Mutations in a nanobody directed at a CopG family transcriptional regulator

The target was a CopG family transcriptional regulator from Sediminispirochaeta, possibly a single domain of the protein.

Target sequence: MEKRLGFIGIIIENRNETAGKVQELLTDFGDQIVCRTGVPYREKGLSVITLIVDTTTDALGSLTGKLGAIEGVSVKSSLAKK

The binder was a 119-residue nanobody (VHH), numbered sequentially along its chain.

Starting sequence: QVQLVESGGGLVQAGGTLKLSCAASGSIDSIIFMAWYRQAPGKQRELVASIDSRGSTDYADSVKGRFTISKDNAENTLYLRMNSLKPEDTAVYYCKAIKRVGNDQYKYWGQGTQVTVSS

The predicted pose of the binder on its target:
């Protein structure tokens, strides 16, 4: 499977356990993350994480599925064509 | 649209075994994640076991070694085999699927199946 550059946007409701669960998943995916940026948005009780990744379709599906399964986490993602 | 239908719940004595099924139908080609959750009376719904598009599984600590998640891709059915059941496992068990279409995720729940473990 060929790796492609892509983007993942993660919106996290600020709950005691949620950020920790997200961090564990991103740590496990770490060798495929090109860039990570996090922005707290305390006024809305949210945090935003933006990733640039270099990954396969299957690995993207695995990570984003696990992230989206966490209560209070919303995920958008895409892979560039090349 | 994805429809999820759970079955296999029931009353069982402690130490017993049950196998839950979740049949998925509809537009299921883009499902990237499936899981079993449970909710005991007065508690929040919790993740029990999950399986992703690569077949990788994960389990809650409370069920590791006792429960096994699996998926039959030909029948589009998710299973949870529950061994060594305890009264603490009593809950409504829900099937969840996550589907990716374009950039967006869509989440689907079944209606749940009751599991009751008597002492």
């Amino acid at each position: 499977m060929e790796k492609r550059l892509g983007f993942i946007g993660i919106i996290i409701e600020n709950r005691n356990e949620t950020a920790g669960k997200v961090q564990e998943l991103l740590t496990d995916f770490g060798d495929q993350i090109v860039c990570r940026t996090g922005v707290p948005y305390r006024e809305k009780g949210l945090s935003v994480i933006t990733l640039i990744v270099d990954t396969t379709t299957d690995a993207l599906g695995s990570l984003t599925g696990k992230l989206g399964a966490i209560e209070g986490v919303s995920v958008k993602s895409s892979l560039a064509k090349k | 649209q994805v429809q999820l239908v759970e079955s296999g719940g029931g009353l069982v004595q402690a130490g017993g075994t049950l196998k839950l099924s979740c049949a998925a139908s509809g537009s299921i080609d883009s499902i990237i994640f499936m899981a079993w959750y449970r909710q005991a009376p007065g508690k929040q719904r919790e993740l029990v076991a999950s399986i992703d598009s690569r077949g990788s599984t994960d389990y809650a600590d409370s069920v590791k070694g006792r429960f096994t998640i699996s998926k039959d891709n030909a029948e589009n059915t998710l299973y949870l085999r529950m061994n060594s059941l305890k009264p603490e496992d009593t809950a409504v068990y829900y099937c969840k699927a996550i589907k990716r279409v374009g950039n967006d995720q869509y989440k689907y729940w079944g209606q749940g199946t009751q599991v009751t473990v008597s002492s």

The site on the target comprised a helical surface from D58 to A69 and the strand residues V73, V75, K76 and S77. Glycines G61, G65 and G68, with A69, left the helical backbone accessible, while K66 and K76 supplied positive charge. The binder's CDR1 and CDR2 loops lay against the helical surface, and CDR3 reached across to the strand.

All structures were computed, and every outcome reflects the scoring of a predicted interface rather than a measurement. Each candidate was made from the running best, initially the starting design, and compared with it.

1. The first candidate carried I32M+K96N. In CDR1, I32 had rested against target G61 and G65, while K96 in CDR3 had only grazed target G68 and A69. The pair ranked far worse, and no reliable binding arrangement was predicted. Flexible methionine may have covered the glycine surface less well than branched isoleucine, although the loss of K96 could equally have been responsible.

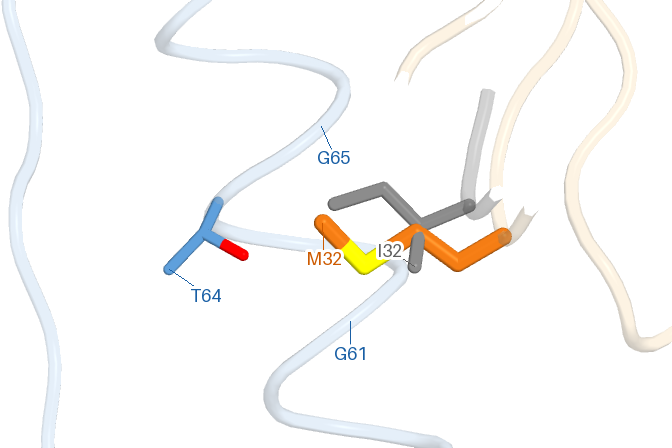
I32M is shown with target G61, T64 and G65, with the old side chain in gray, the new one in orange and target residues in blue. These views use one predicted model apiece and draw its polar contacts as dashes; the text goes by what most predictions agree on, which may be fewer bonds.

2. F33Y+D52S+I98V+D104K altered all three loops. F33 had covered target G65, K66 and A69, and I98 had lain over target G68 and A69. D52 had hydrogen-bonded to target S62 and formed a salt bridge with K66, while D104 had paired with target K76. The combination was predicted to be very harmful, leaving the complex uncertain. Removing both acidic partners and placing a lysine near target K76 plausibly spoiled the charge match.

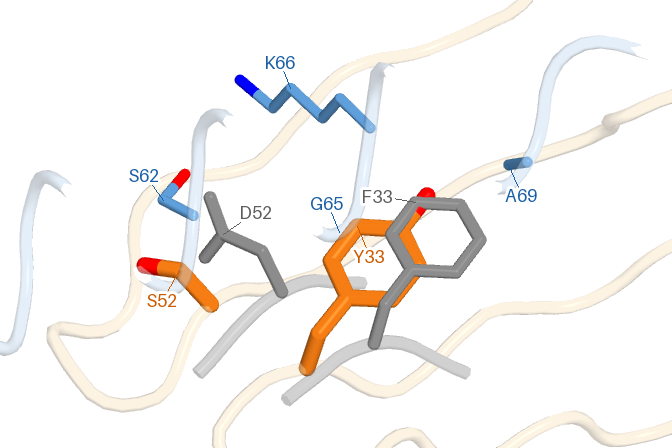
F33Y and D52S are shown with target S62, G65, K66 and A69.

3. F33S+N103A replaced the ring over target G65, K66 and A69, together with a CDR3 residue whose backbone had hydrogen-bonded to that of target S77. By the score, this candidate was far inferior. Its position on the target could not be established. Alanine can still make backbone bonds, so the lost aromatic surface was the more obvious suspect, though this was not tested separately.

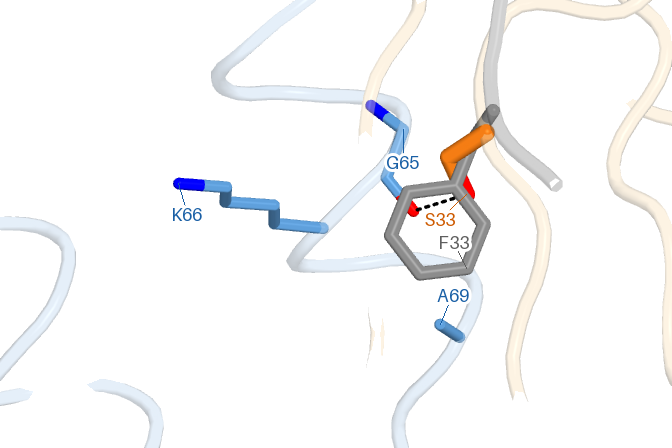
F33S is shown with target G65, K66 and A69.

4. In D52H+N103L, histidine replaced the aspartate that had engaged target S62 and K66, and leucine replaced the asparagine beside target S77. The candidate ranked much worse and yielded no dependable model of the complex. Histidine offered no negative charge to target K66, and nonpolar leucine may have been a poor fit beside the strand.

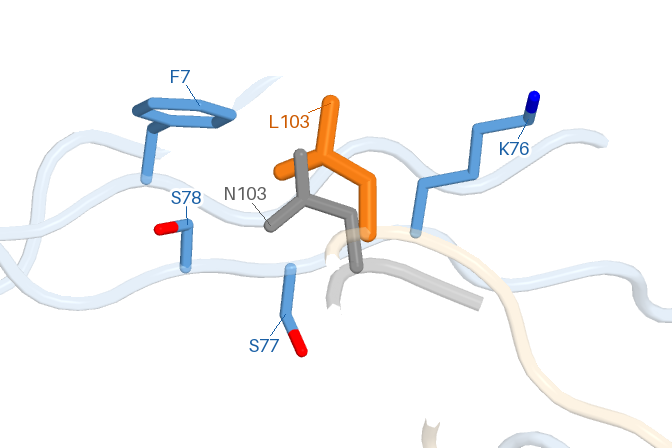
N103L is shown with target F7, K76, S77 and S78.

5. The next candidate was F33A+S56N+D104W+K107V. F33 had lain across the target helix, S56 in CDR2 had brushed target K66, and D104 had formed the salt bridge to target K76. K107 had contacted target G68 and hydrogen-bonded to the backbone of G68 and V73. These mutations were predicted to be highly harmful, with no trustworthy placement of the binder. The ring, the acid and the long hydrogen-bond donor disappeared together, so any of those losses could have mattered.

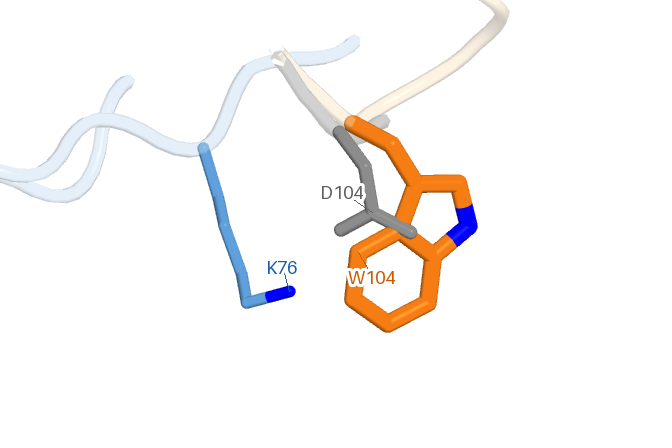
D104W is shown with target K76, the variant being overlaid on the earlier design's pose.

6. K99Q+N103S changed two CDR3 residues. K99 had made no persistent contact with the target, whereas N103 had bonded backbone to backbone with target S77. This candidate ranked better and became the running best. S103 preserved the backbone bond, and Q99 likewise stayed clear of the target, so the contacts did not explain the gain. A more favorable loop shape, or less positive charge near a lysine-bearing site, may have contributed.

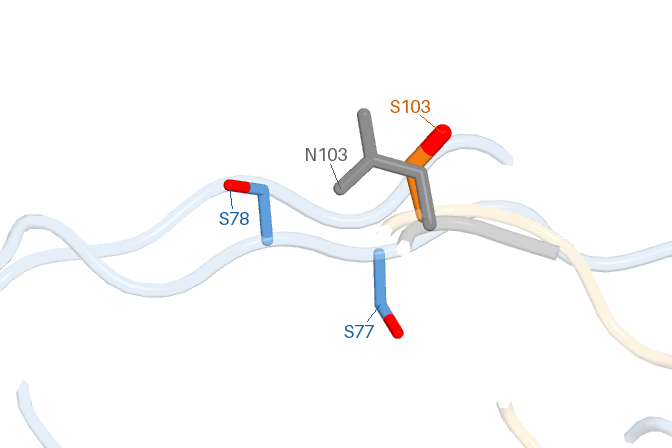
N103S is shown with target S77 and S78.

7. S53Y+R54T altered neighboring CDR2 residues. S53 had hydrogen-bonded to the backbone of target D58 and S62, and R54 had leaned against target D58, A59 and S62. The result was far inferior by the score. Y53 bonded to target T57 and D58 and contacted G61, but T54 scarcely reached D58. Binder I32 also lost its packing against target G61, as did binder D52 against target K66. The bulky tyrosine may have won its contacts by displacing others, while threonine was probably too short to stand in for arginine.

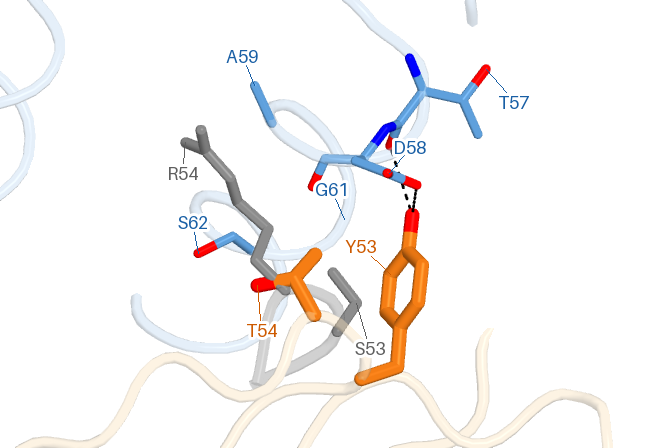
S53Y and R54T are shown with target T57, D58, A59, G61 and S62.

8. I98K+R100W+S103M+Q105L was confined to CDR3. I98 had covered target G68 and A69, and R100 had lightly touched target L60 and S77. S103 and Q105 had hydrogen-bonded to the backbone of target S77 and T64, respectively. The set was predicted to be strongly harmful, and the binding geometry was unresolved. Likely costs included a charge on a nonpolar patch and a leucine side chain unable to replace glutamine's hydrogen bonding.

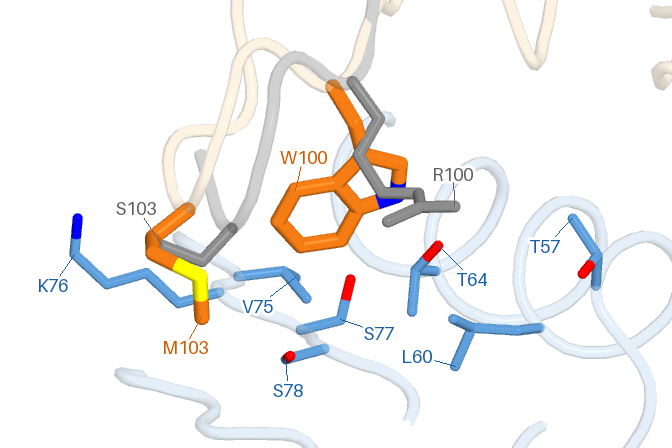
R100W and S103M are shown on the earlier design's pose with target T57, L60, T64, V75, K76, S77 and S78.

9. I32Y+F33R replaced both CDR1 residues that had lain over target G61, G65, K66 and A69. It ranked far below the running best, without a credible predicted complex. Tyrosine may have been too large for the close approach to the glycines, and arginine would have brought like charge toward target K66.

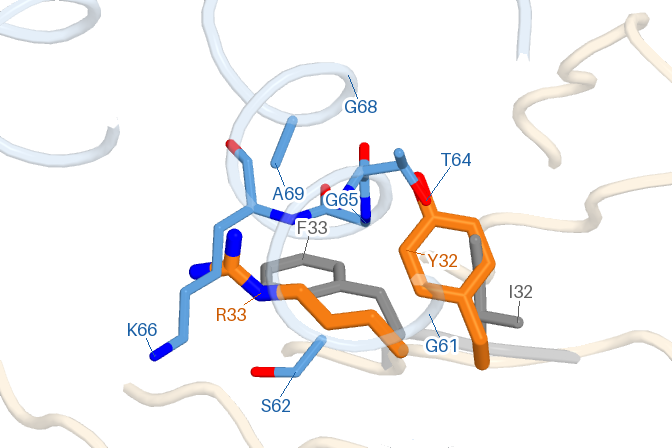
I32Y and F33R are shown on the earlier design's pose with target G61, S62, T64, G65, K66, G68 and A69.

10. F33M+S53Q+G102A+D104T came next. F33 had spanned target G65, K66 and A69, and S53 had bonded to the backbone of target D58 and S62. G102 had skimmed target S77, and D104 had paired with target K76. The score placed this candidate far lower. M33 no longer reached A69, Q53 bonded to D58 without the former backbone bonds, and A102 remained marginal. T104 made a hydrogen bond to K76 in place of the salt bridge. Packing of binder D52 against target K66 and binder R54 against target A59 also disappeared, suggesting that several losses had added up.

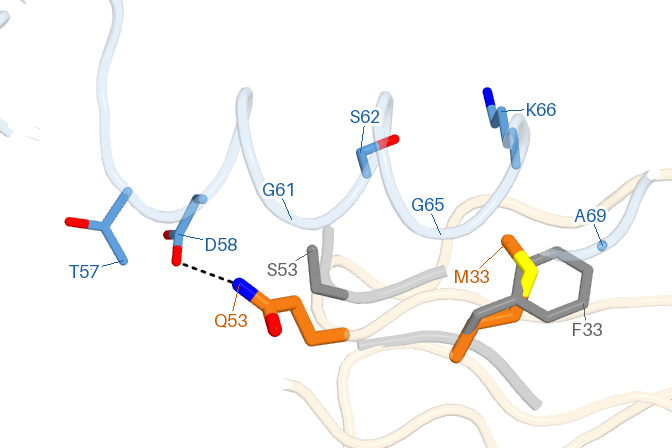
F33M and S53Q are shown with target T57, D58, G61, S62, G65, K66 and A69.

11. S53Y+D104P exchanged the serine bonded to the backbone of target D58 and S62 and the aspartate paired with target K76. The prediction was that the pair would be very harmful, and no reliable arrangement emerged. Tyrosine may have crowded the helix, while proline removed the charge and could have distorted CDR3 next to the backbone bond at S103.

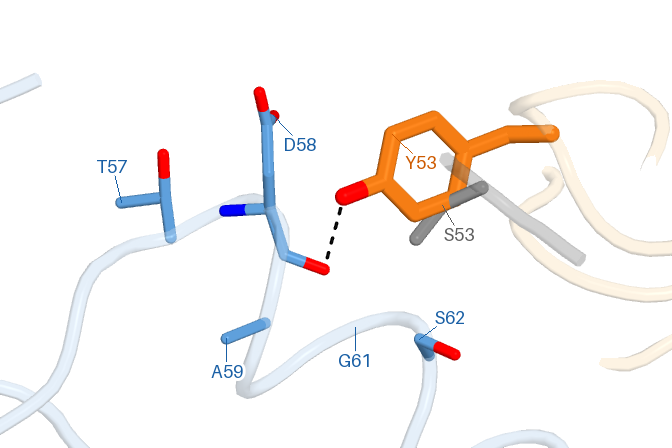
S53Y is shown with target T57, D58, A59, G61 and S62.

12. F33Q+D52S changed two residues that had shared target K66, with F33 also covering target G65 and A69 and D52 bonding to target S62. This candidate was greatly inferior by the score, and its mode of binding was uncertain. The lysine would have lost both the ring beside its hydrocarbon stem and the acid near its tip, which may explain the result.

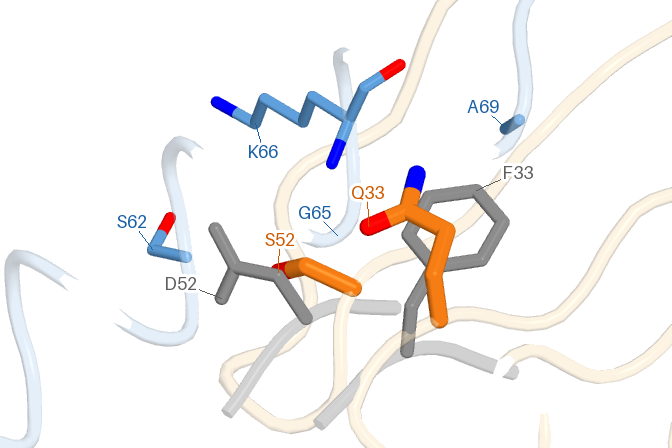
F33Q and D52S are shown with target S62, G65, K66 and A69.

13. D52A+S56D moved an aspartate within CDR2. D52 had bonded to target S62 and paired with K66, whereas S56 had made only glancing contact with that lysine. The change was predicted to be helpful and gave a new running best. A52 still rested against target S62, and D56 took over both the hydrogen bond to S62 and the salt bridge to K66. Binder S53 gained packing against target D58 and G61 and a backbone bond with S62. Candidates 2, 4 and 12 had removed D52 without a replacement acid, which suggested that the charge mattered more than the position supplying it.

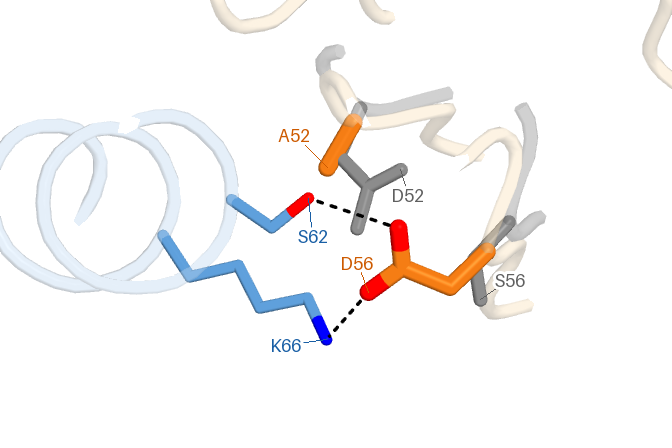
D52A and S56D are shown with target S62 and K66.

14. G102S+Q105N modified the CDR3 glycine that had brushed target S77 and the glutamine bonded to the backbone of target T64. The candidate ranked far worse, and the binder could not be placed with confidence. Asparagine, one methylene shorter, may have fallen short of T64. Alternatively, the loop may have needed glycine's backbone freedom.

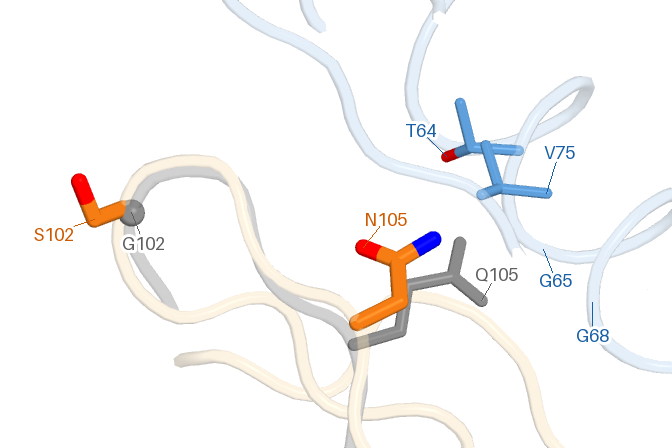
Q105N and G102S are shown with target T64, G65, G68 and V75.

15. A52D+S53N+R100Q+Y106E affected CDR2 and CDR3. A52 had contacted target S62, and S53 had lain against target D58, G61 and S62 with a backbone bond to S62. R100 had hydrogen-bonded to target S77, while Y106 had no lasting target contact. This candidate was superior by the score and became the running best. D52 regained its bond to S62 and its salt bridge to K66, which D56 also kept. N53 bonded to the backbone of D58 and S62 and touched G61. Q100 only grazed target T64 and S77, and E106 made no stable contact. Binder D56 lost its hydrogen bond to target S62, and binder R54 lost a backbone bond with the same residue. The paired acids at K66 and a more negative binder were plausible advantages, but no mutation could be credited alone.

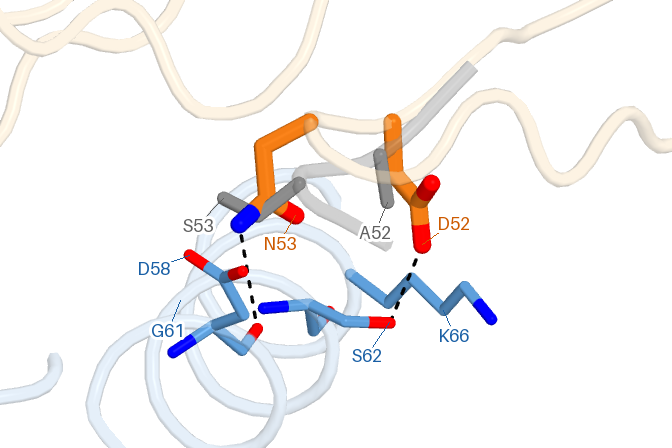
S53N and A52D are shown with target D58, G61, S62 and K66.

16. In I32Y+F33P+D56Y+I98R, three of the replaced residues had together covered target G61, G65, K66, G68 and A69, and D56 had formed a salt bridge with K66. The combination was predicted to be severely harmful, giving no convincing complex. It probably disrupted most of the nonpolar cover on the helix while shifting the charge in the positive direction.

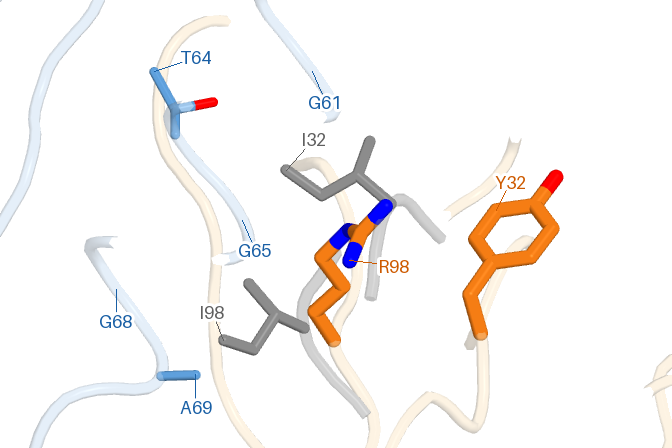
I32Y and I98R are shown on the earlier design's pose with target G61, T64, G65, G68 and A69.

17. I32K+R54K introduced two lysines. I32 had rested on target G61 and G65, and R54 had contacted target D58 and S62, hydrogen-bonding to the latter. The pair ranked much worse. K32 kept G61 but lost G65, and K54 kept its packing but lost the hydrogen bond. Binder N53 gained contact with target S62, which evidently did not compensate. Lysine seemed to reproduce neither isoleucine's compact nonpolar surface nor arginine's hydrogen-bonding geometry.

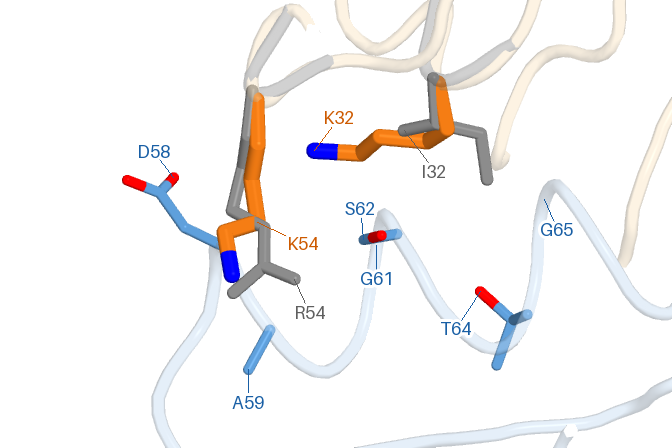
R54K and I32K are shown with target D58, A59, G61, S62, T64 and G65.

Candidate 15 was the best design overall. It ranked far better than the start, had a confidently predicted interface, and carried S53N+S56D+K99Q+R100Q+N103S+Y106E, with position 52 back at its original aspartate.

Final sequence: QVQLVESGGGLVQAGGTLKLSCAASGSIDSIIFMAWYRQAPGKQRELVASIDNRGDTDYADSVKGRFTISKDNAENTLYLRMNSLKPEDTAVYYCKAIQQVGSDQEKYWGQGTQVTVSS

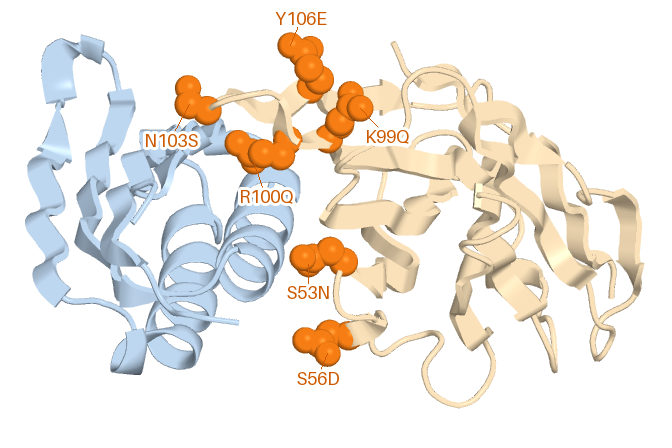
The whole final complex is shown with the target in pale blue, the binder in pale orange and side chains that differ from the start as orange spheres.

Because mutations always came in groups, preferences at single positions remained inferences. On the glycine-rich target helix, the predictions favored nonpolar cover from binder I32, F33 and I98. Every candidate that changed one of these ranked far worse, even when the substitution was conservative.

The target lysines appeared to want acidic partners: binder D52 and D56 for K66, and binder D104 for K76. D52 was dispensable in the candidate that gained D56, but the best design had both. Near target D58 and S62, the predictions favored a small polar residue at binder position 53, serine or asparagine, followed by arginine at 54.

In CDR3, the favored designs kept G102, a small polar residue at 103 with its backbone bonded to target S77, and the long donors Q105 and K107 reaching the backbone of target T64, G68 and V73. Binder positions 99, 100 and 106 accepted neutral polar or acidic residues. The changes to avoid, on these predictions, were bulk at 53, charge or altered shape over the helix glycines, shorter donors to the target backbone, and leaving either target lysine without an acid.